# Side-chain changes in a nanobody against a DUF985 domain-containing protein

The target was a DUF985 domain-containing protein.

Target sequence: MNEKNSEYWIKNLGLIPHPEGGYYKSTYDSNSIFSDSDMVDIGKKRKLYTSIYFLLRSEDISHFHRLKSDELWYYHGGSSLTVHVIDERGEYSELKLGLNIEQGEEPQVLVPKNSIFGSSVMEEGTFSLVGCMVSPGFDFEDFELFDQEELLKEYPQHEKIIRKIALQSK

Starting nanobody, numbered sequentially along its chain: QVQLVESGGGLVQAGGSLRLSCAASGSTSSIRTIGWYRQAPGKERELVAAIITLVDFPYYADSVKGRFTISRDNAKNTVYLQMNSLKPEDTAVYYCAALIGLSGKLYWGQGTQVTVSS

Predicted complex (target, then binder):
């Protein structure tokens, strides 16, 4: 008996490829617009929040990128997912998104604004389906995608994970 | 250092088309995103279209989706903006901009005027 696989979810939720890797679809965004000069990092109007479905297969990588807003990740199904984070101080950590509490997984994790982060599925032959919410809401102007060469120049101490998660320079 | 030179602006009637070009020179291998902003008199610059160079991913502002097309010729280090079905609201100075390196700093061209008459 077959369980629902990644192909089922991609088709039935209408997911499309994400430029960082994996598959996504926008689900909800706020009708309210926020514009606050005190939020100096952004400097422009944004929706209060935006959210997506995000699906990552074992063979996919969500490559290292950066946003100017916090991003909450919510487990929905499939295997556990690891979020790889290089914070503003340049320190590396992992956030394990899943249901196995005894193994240090959490069903919900926060990626702080201005982190460089990506994700991968730990188990082979499977996938992870999650929700992601960004507040203030996602805007393309905030999205920065990095390659290995740039990241290695700044963070040579993190070479192993950068070579695994960042896009290769072409 | 990167230099960006725009061309292709001009006067066109509503419903018409123009193609803008942006020639990039210098240290072009470090450009992560390149595209077009526009600024009408008395307004802030706004992003119109861009390409993430690592994955050749195009982005379009909602106001231009379906009418404008961004493309890139890597051999010439040139980015194009094909603007179709132009409206008077598209009147602005159009600037080529490139996002360079890890700092996230934008580099700007000098701009080219697009004027759409009704």
């Amino acid at each position: 008996m077959n369980e629902k696989n990644s192909e089922y979810w991609i088709k039935n939720l209408g997911l499309i490829p994400h430029p960082e890797g994996g598959y996504y679809k926008s689900t909800y965004d706020s009708n309210s617009i926020f514009s606050d000069s005190d939020m100096v990092d952004i400097g422009k109007k944004r929706k209060l929040y935006t959210s997506i479905y995000f699906l990552l297969r074992s063979e996919d990588i969500s490559h290292f990128h950066r946003l100017k807003s916090d991003e909450l990740w919510y487990y929905h199904g499939g295997s556990s997912l690891t979020v790889h984070v290089i914070d503003e101080r340049g320190e590396y950590s992992e956030l394990k998104l899943g249901l196995n509490i005894e193994q240090g997984e959490e069903p919900q994790v926060l990626v702080p604004k201005n982190s460089i982060f990506g994700s991968s599925v730990m188990e082979e032959g499977t996938f992870s389906l999650v929700g992601c919410m960004v507040s203030p809401g996602f805007d393309f102007e905030d999205f920065e995608l990095f390659d290995q060469e740039e990241l290695l120049k700044e963070y040579p101490q993190h070479e192993k994970i950068i070579r695994k998660i960042a896009l290769q320079s072409k | 250092q990167v230099q960006l030179v725009e061309s292709g602006g001009g006067l066109v009637q509503a419903g018409g088309s123009l193609r803008l070009s942006c020639a990039a020179s210098g240290s072009t291998s470090s450009i992560r995103t390149i595209g077009w902003y526009r600024q009408a008199p008395g307004k802030e610059r706004e992003l119109v279209a861009a390409i993430i160079t690592l994955v050749d991913f195009p982005y379009y502002a909602d106001s231009v989706k379906g009418r404008f097309t961004i493309s890139r010729d890597n051999a010439k280090n040139t980015v194009y903006l094909q603007m179709n079905s132009l409206k008077p609201e598209d009147t602005a100075v159009y600037y080529c901009a490139a996002l360079i390196g890890l700092s996230g700093k934008l580099y700007w061209g000098q701009g080219t005027q697009v004027t759409v008459s009704s």

Every structure and outcome described here came from computation, and none was measured.

## CDR3 and CDR2 at the target surface

As a result of changing the binder's leucine 102 to asparagine, predicted affinity held. In the starting design, this CDR3 leucine lay against the target's Phe146, Glu150 and Glu154 and made a backbone hydrogen bond to its Arg66. Asparagine only grazed Glu150, and the contacts did not explain why so much could be lost without cost. The starting design remained the incumbent, the best design so far.

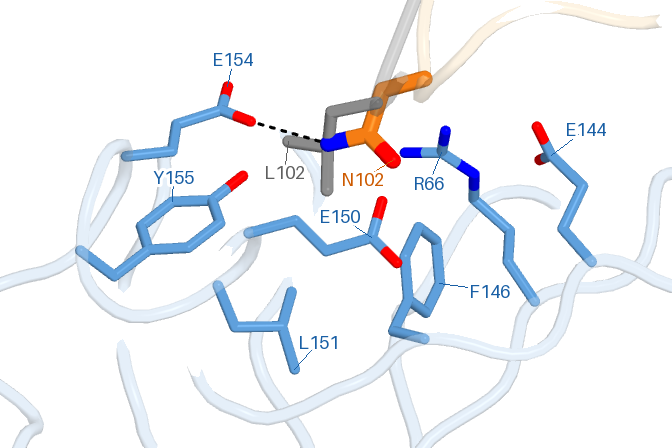
Leucine 102 to asparagine, with the old side chain gray, the new one orange, and target residues including Arg66, Phe146 and Glu150 blue. Each close-up shows one of several predicted models, with close polar atoms joined by dashes; the discussion ignores those that don't recur across predictions.

The leucine 102 to glutamate mutant was no different from the incumbent in predicted binding. Glutamate found no steady partner, understandably for a negative side chain near the target's Glu150 and Glu154. Elsewhere, the binder's Arg32 gained a salt bridge to target Glu144, which may have offset the loss. Leucine stayed.

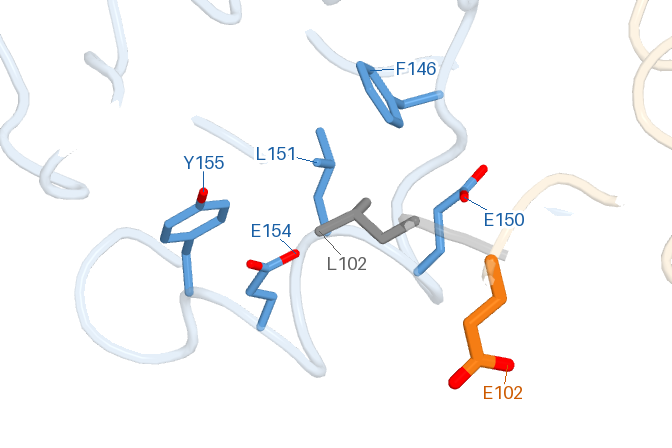
Leucine 102 to glutamate, beside the target's Phe146, Glu150 and Glu154.

Introducing phenylalanine 57 to isoleucine together with glycine 101 to arginine sharply lowered the binder's predicted affinity. Phe57, in CDR2, had rested on the target's Pro19 and Phe140, while Gly101, in CDR3, had just reached target Glu150. The mutant could not be placed reliably on the target, so there were no new contacts to read. Losing a flat ring or crowding the glycine position could each have been responsible.

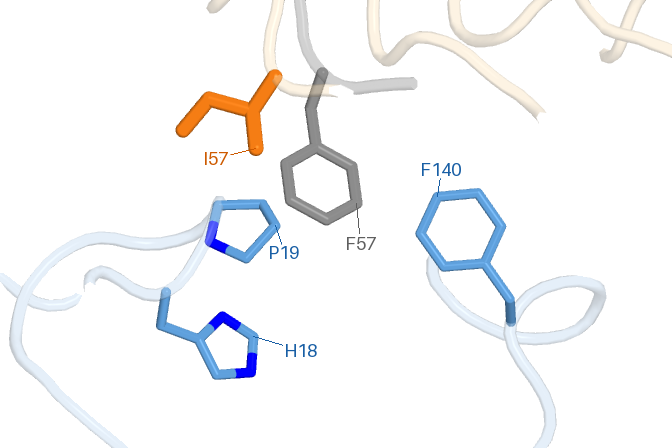
Phenylalanine 57 to isoleucine, with the target's His18, Pro19 and Phe140.

When isoleucine 52 to glutamate and leucine 102 to tryptophan were applied together, modelled binding weakened greatly. Again, no dependable arrangement of the complex emerged. Ile52, in CDR2, had sat among the target's Phe140, Phe143 and Leu145, where burying a charge would probably be costly. The bulky tryptophan in CDR3 might also have fitted poorly, and the pair could not separate these explanations.

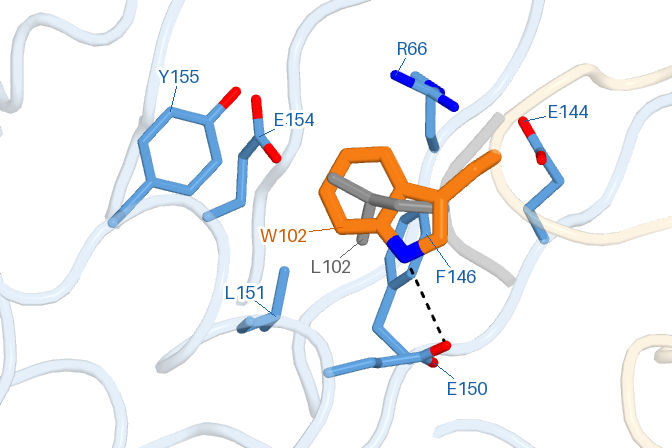
Leucine 102 to tryptophan, with target residues including Phe146, Glu150, Leu151 and Glu154.

## CDR1 and the target's acidic residues

For arginine 32 to glutamine, the affinity prediction showed no real departure from the incumbent. This CDR1 arginine had formed a salt bridge with target Glu150. Glutamine instead leaned on target Glu144 and hydrogen-bonded to the backbone of target Leu145. One polar interaction seemed to stand in for another, and arginine was retained.

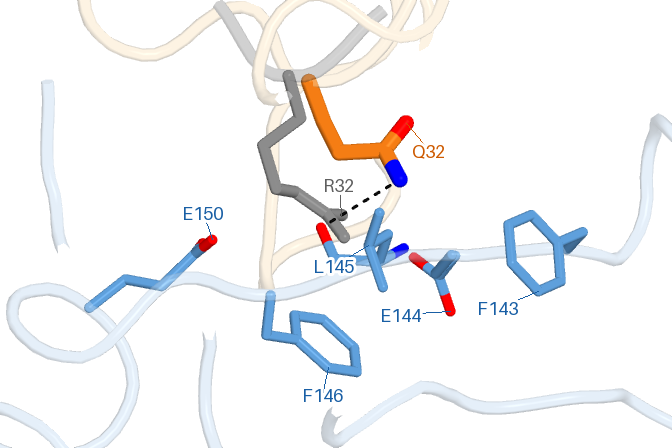
Arginine 32 to glutamine, near the target's Glu144, Leu145 and Glu150.

## Around the target's Phe140 and Glu144

As a result of changing tyrosine 59 to tryptophan, predicted affinity increased. At this CDR2 position both rings lay against target Phe140, and the broader indole of tryptophan plausibly covered it more fully. The binder's Leu99 also came into contact with target Glu144. This mutant became the incumbent, carrying Trp59 forward.

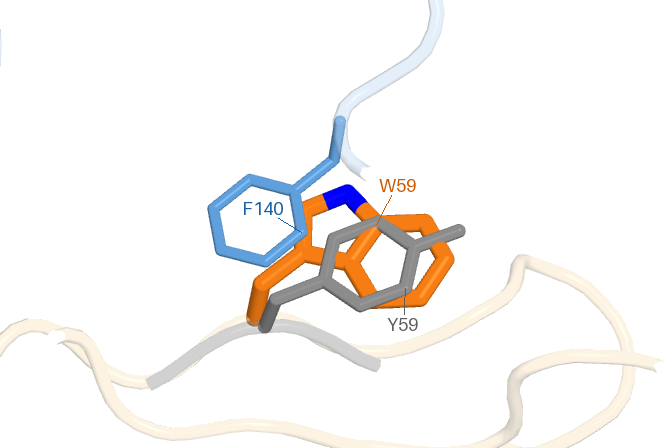
Tyrosine 59 to tryptophan, beside the target's Phe140.

The glycine 104 to leucine mutant was predicted to bind far more weakly than the incumbent. This CDR3 glycine had skimmed the target's Arg66 and Glu144, and leucine added only a glancing approach to target Lys68. Meanwhile the binder's Leu47 and Ala50 lost touch with target Phe140. Glycine permits backbone shapes that other residues resist, so leucine may have distorted the loop.

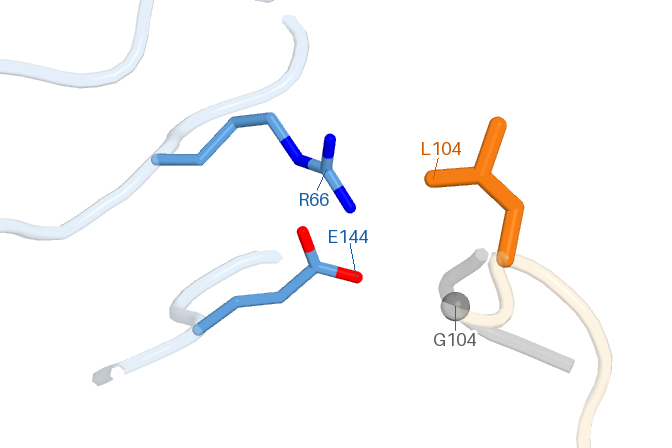
Glycine 104 to leucine, with the target's Arg66 and Glu144.

Introducing phenylalanine 57 to tyrosine and leucine 99 to lysine raised the binder's predicted affinity. Tyr57 kept the contact with target Pro19, though not, in this model, the one with Phe140. In CDR3, Lys99 lay along target Glu144 as leucine had and added a hydrogen bond to the backbone of target Glu141. The binder's Leu102 also reached target Leu151. A positive side chain seemed well suited to these acidic surroundings, but neither change was tested alone. Both passed into the new incumbent.

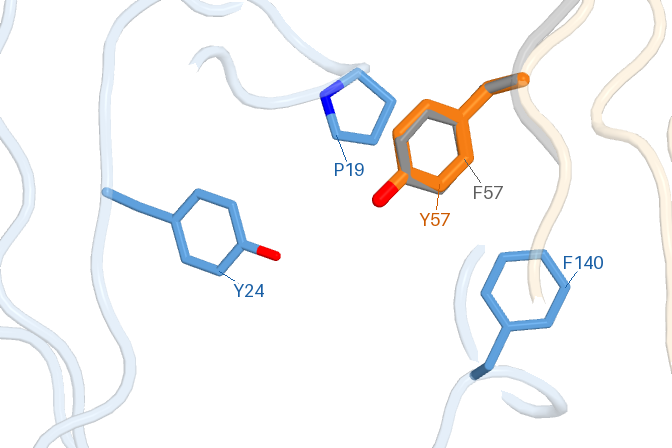
Phenylalanine 57 to tyrosine, with the target's Pro19, Tyr24 and Phe140.

When tryptophan 59 was changed to methionine, modelled binding weakened. Methionine still met target Phe140, but the binder's Leu47 and Ala50 no longer did, and its Ile52 parted from target Pro19. Taken with the earlier tyrosine, this suggested that a broad, rigid ring served the position better than either a smaller ring or a flexible chain. Trp59 stayed.

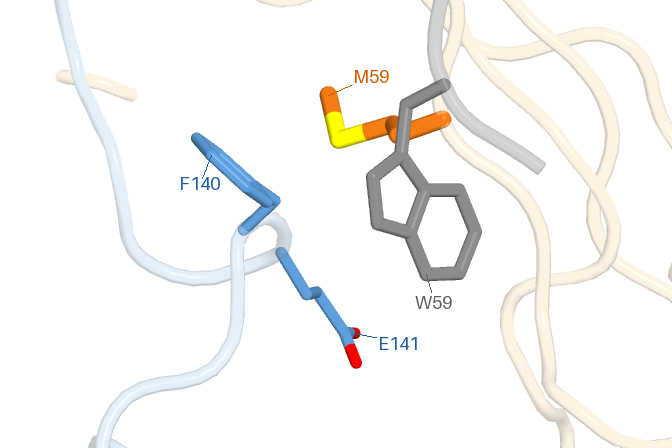
Tryptophan 59 to methionine, beside the target's Phe140 and Glu141.

## Across the CDR loops

For threonine 33 to alanine combined with glycine 101 to glutamine, the affinity prediction was a decline from the incumbent. In CDR1, alanine gave up threonine's faint contact with target Phe140, while in CDR3 glutamine settled against target Glu150. The binder also lost the backbone hydrogen bond between its Arg45 and target Lys44, and its Leu47 and Ala50 left Phe140. Either change could have caused the decline.

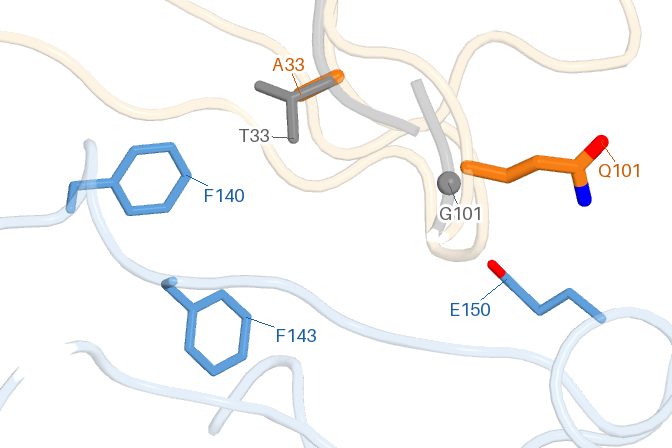
Glycine 101 to glutamine and threonine 33 to alanine, with the target's Phe140, Phe143 and Glu150.

The glycine 101 to tyrosine mutant was a weaker predicted binder than the incumbent. Glycine had lightly approached the target's Glu144, Phe146 and Glu150, whereas the ring brushed only Glu150. The binder's Arg45 again lost its hydrogen bond, and its Leu54 came away from target Leu145. This isolated change suggested that position 101 had little use for bulk, consistent with the paired mutants carrying arginine or glutamine there.

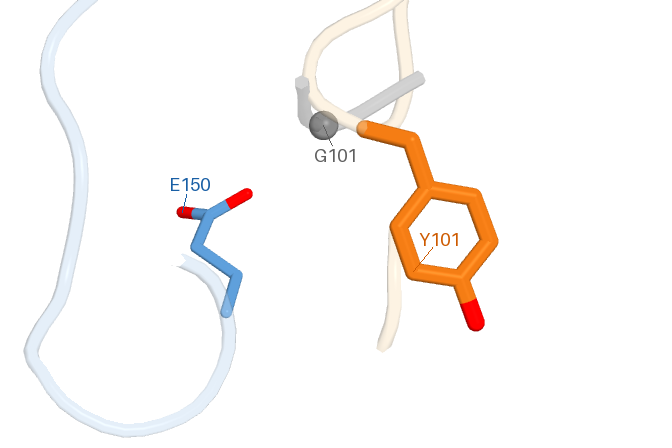
Glycine 101 to tyrosine, next to the target's Glu150.

Introducing valine 55 to tyrosine along with lysine 99 to tyrosine greatly lowered predicted affinity. Val55, in CDR2, had nestled against the target's Leu145 and Leu167, and the binder's Lys99 had bonded to the backbone of target Glu141. The mutant's position on the target was too uncertain to interpret. A ring might have been too large for valine's space, or losing the lysine might have mattered more.

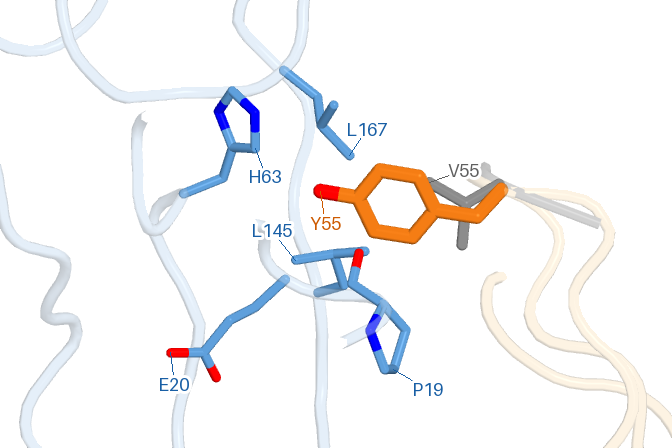
Valine 55 to tyrosine, laid onto the earlier design's pose, with target residues including Pro19, Leu145 and Leu167.

When leucine 102 was changed to glycine, computed binding weakened. By now this leucine touched the target's Phe146, Leu151 and Glu154, with backbone hydrogen bonds to its Arg66 and Glu150. Glycine managed only marginal contact with target Glu144 and Glu150. Since asparagine and glutamate had been tolerated in the starting design, lost packing alone was an incomplete explanation. Glycine may have loosened the loop, or leucine may have mattered more in this incumbent.

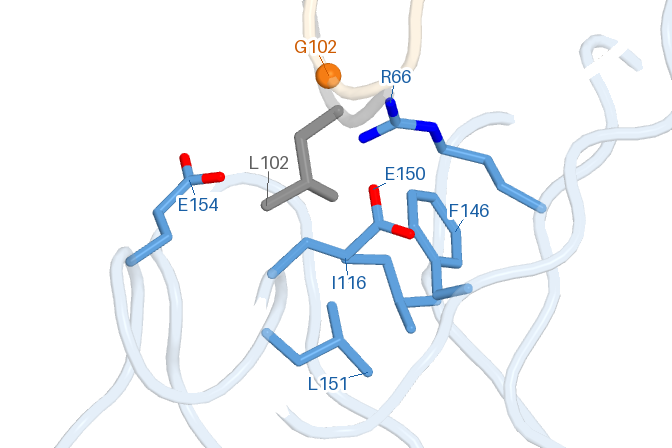
Leucine 102 to glycine, with target residues including Arg66, Phe146, Leu151 and Glu154.

For threonine 33 to serine, the verdict on predicted affinity was a decline from the incumbent. Serine kept the hydroxyl but lacked the methyl group, and the light touch on target Phe140 disappeared, as it had with alanine. The binder's Leu47 and Ala50 also left Phe140, and its Leu102 left target Leu151. Threonine's branched shape may have helped position its neighbours despite contributing little direct contact.

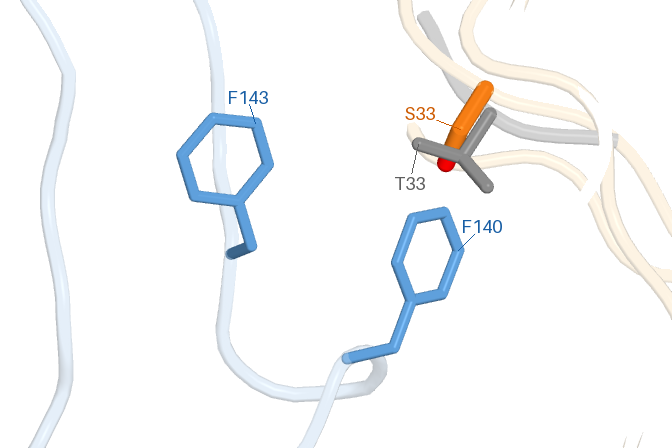
Threonine 33 to serine, near the target's Phe140 and Phe143.

## From the target's Glu141 to its Pro19

With lysine 99 changed to arginine, predicted affinity held. Arginine lost both the hydrogen bond to target Glu141 and the contact with target Glu144, and it approached the positive target Lys68. Elsewhere, a similarly unfavorable pairing of binder Arg72 with target Lys170 disappeared, perhaps in compensation. The lysine's hydrogen bond thus appeared dispensable, but the incumbent kept Lys99.

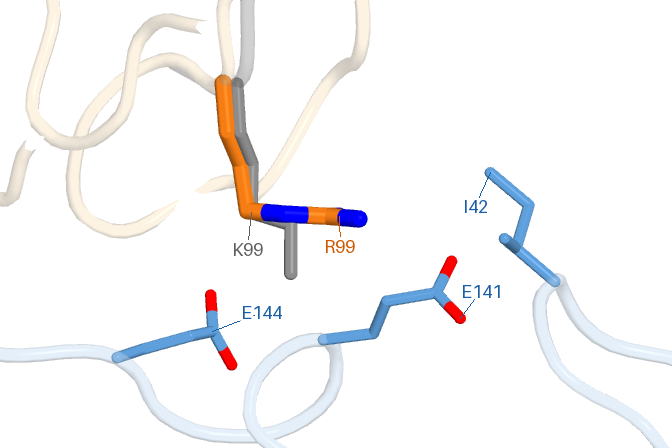
Lysine 99 to arginine, with the target's Ile42, Glu141 and Glu144.

The tyrosine 57 to leucine mutant was predicted to be a much weaker binder than the incumbent. Leucine still reached target Pro19, but the binder's Ile52 no longer did, and its Val55 lost target Leu167. Aromatic rings stack well against proline, and a ring here may also have braced the rest of CDR2. That reading fitted the earlier isoleucine mutant too, although its accompanying change left the cause open.

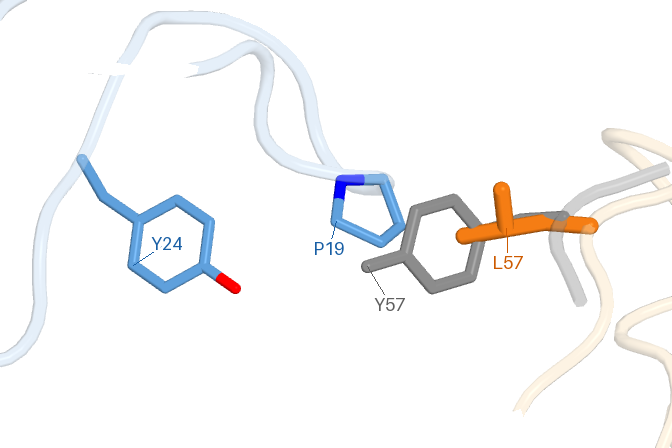
Tyrosine 57 to leucine, beside the target's Pro19 and Tyr24.

Introducing isoleucine 52 to leucine raised the binder's predicted affinity. Leucine kept the contacts with the target's Pro19, Phe140 and Phe143 while giving up Leu145. Moving the side chain's branch point may have eased the fit, and binder Arg72 no longer sat near target Lys170, but the contacts did not clearly explain the gain. The binder's Leu47 and Ala50 left Phe140 here as well, so that loss was no reliable sign of a poorer design. Leu52 was carried forward.

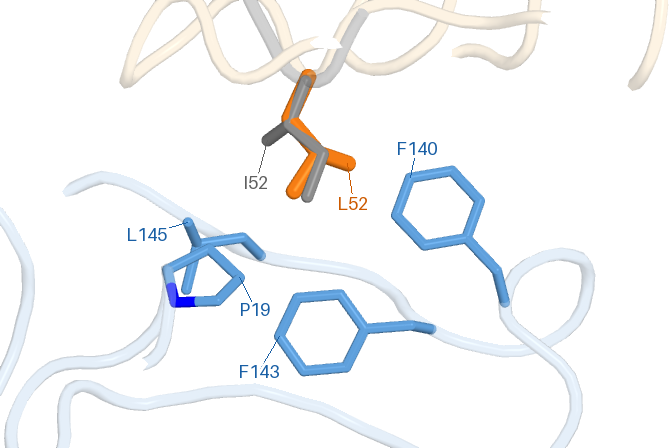
Isoleucine 52 to leucine, among the target's Pro19, Phe140, Phe143 and Leu145.

## The whole interface

This last incumbent was the best design overall, combining isoleucine 52 to leucine, phenylalanine 57 to tyrosine, tyrosine 59 to tryptophan and leucine 99 to lysine. Its predicted binding was far better than that of the starting design, and its interface was modelled with confidence.

Final sequence: QVQLVESGGGLVQAGGSLRLSCAASGSTSSIRTIGWYRQAPGKERELVAAILTLVDYPWYADSVKGRFTISRDNAKNTVYLQMNSLKPEDTAVYYCAAKIGLSGKLYWGQGTQVTVSS

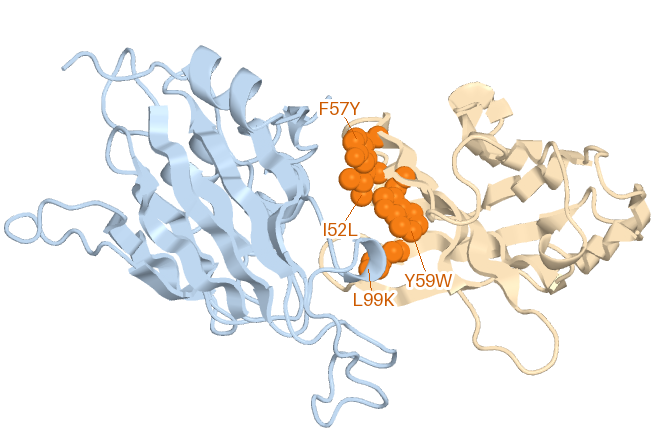
The final complex, with the target pale blue, the binder pale orange and the side chains that differ from the start as orange spheres.

The predictions favored a hydrophobic, aromatic CDR2 covering the target's Pro19, Phe140 and Phe143. On the binder, that meant leucine at 52, tryptophan at 59 and an aromatic ring at 57, where tyrosine touched both Pro19 and Phe140 in the final model. The binder's Leu54 and Val55 extended this surface toward the target's Leu145, Phe146 and Leu167.

Around that patch, the favored design met the target's acidic residues with positive or hydrogen-bonding groups: binder Arg32 with target Asp147 and Glu150, binder Tyr37 with target Glu141, and binder Lys99 with the Glu141 backbone. There was some latitude, since glutamine at 32 and arginine at 99 were tolerated. The binder's Leu102 covered target Phe146 and Leu151, though polar replacements had been accepted in the starting design.

The predictions disfavored leucine at binder position 57, methionine at 59, glycine at 102, trimming Thr33, and bulky replacements for Gly101 or Gly104. They also argued against a charge at 52 and large rings at 55, 99 or 102, with less certainty because those changes appeared only in pairs.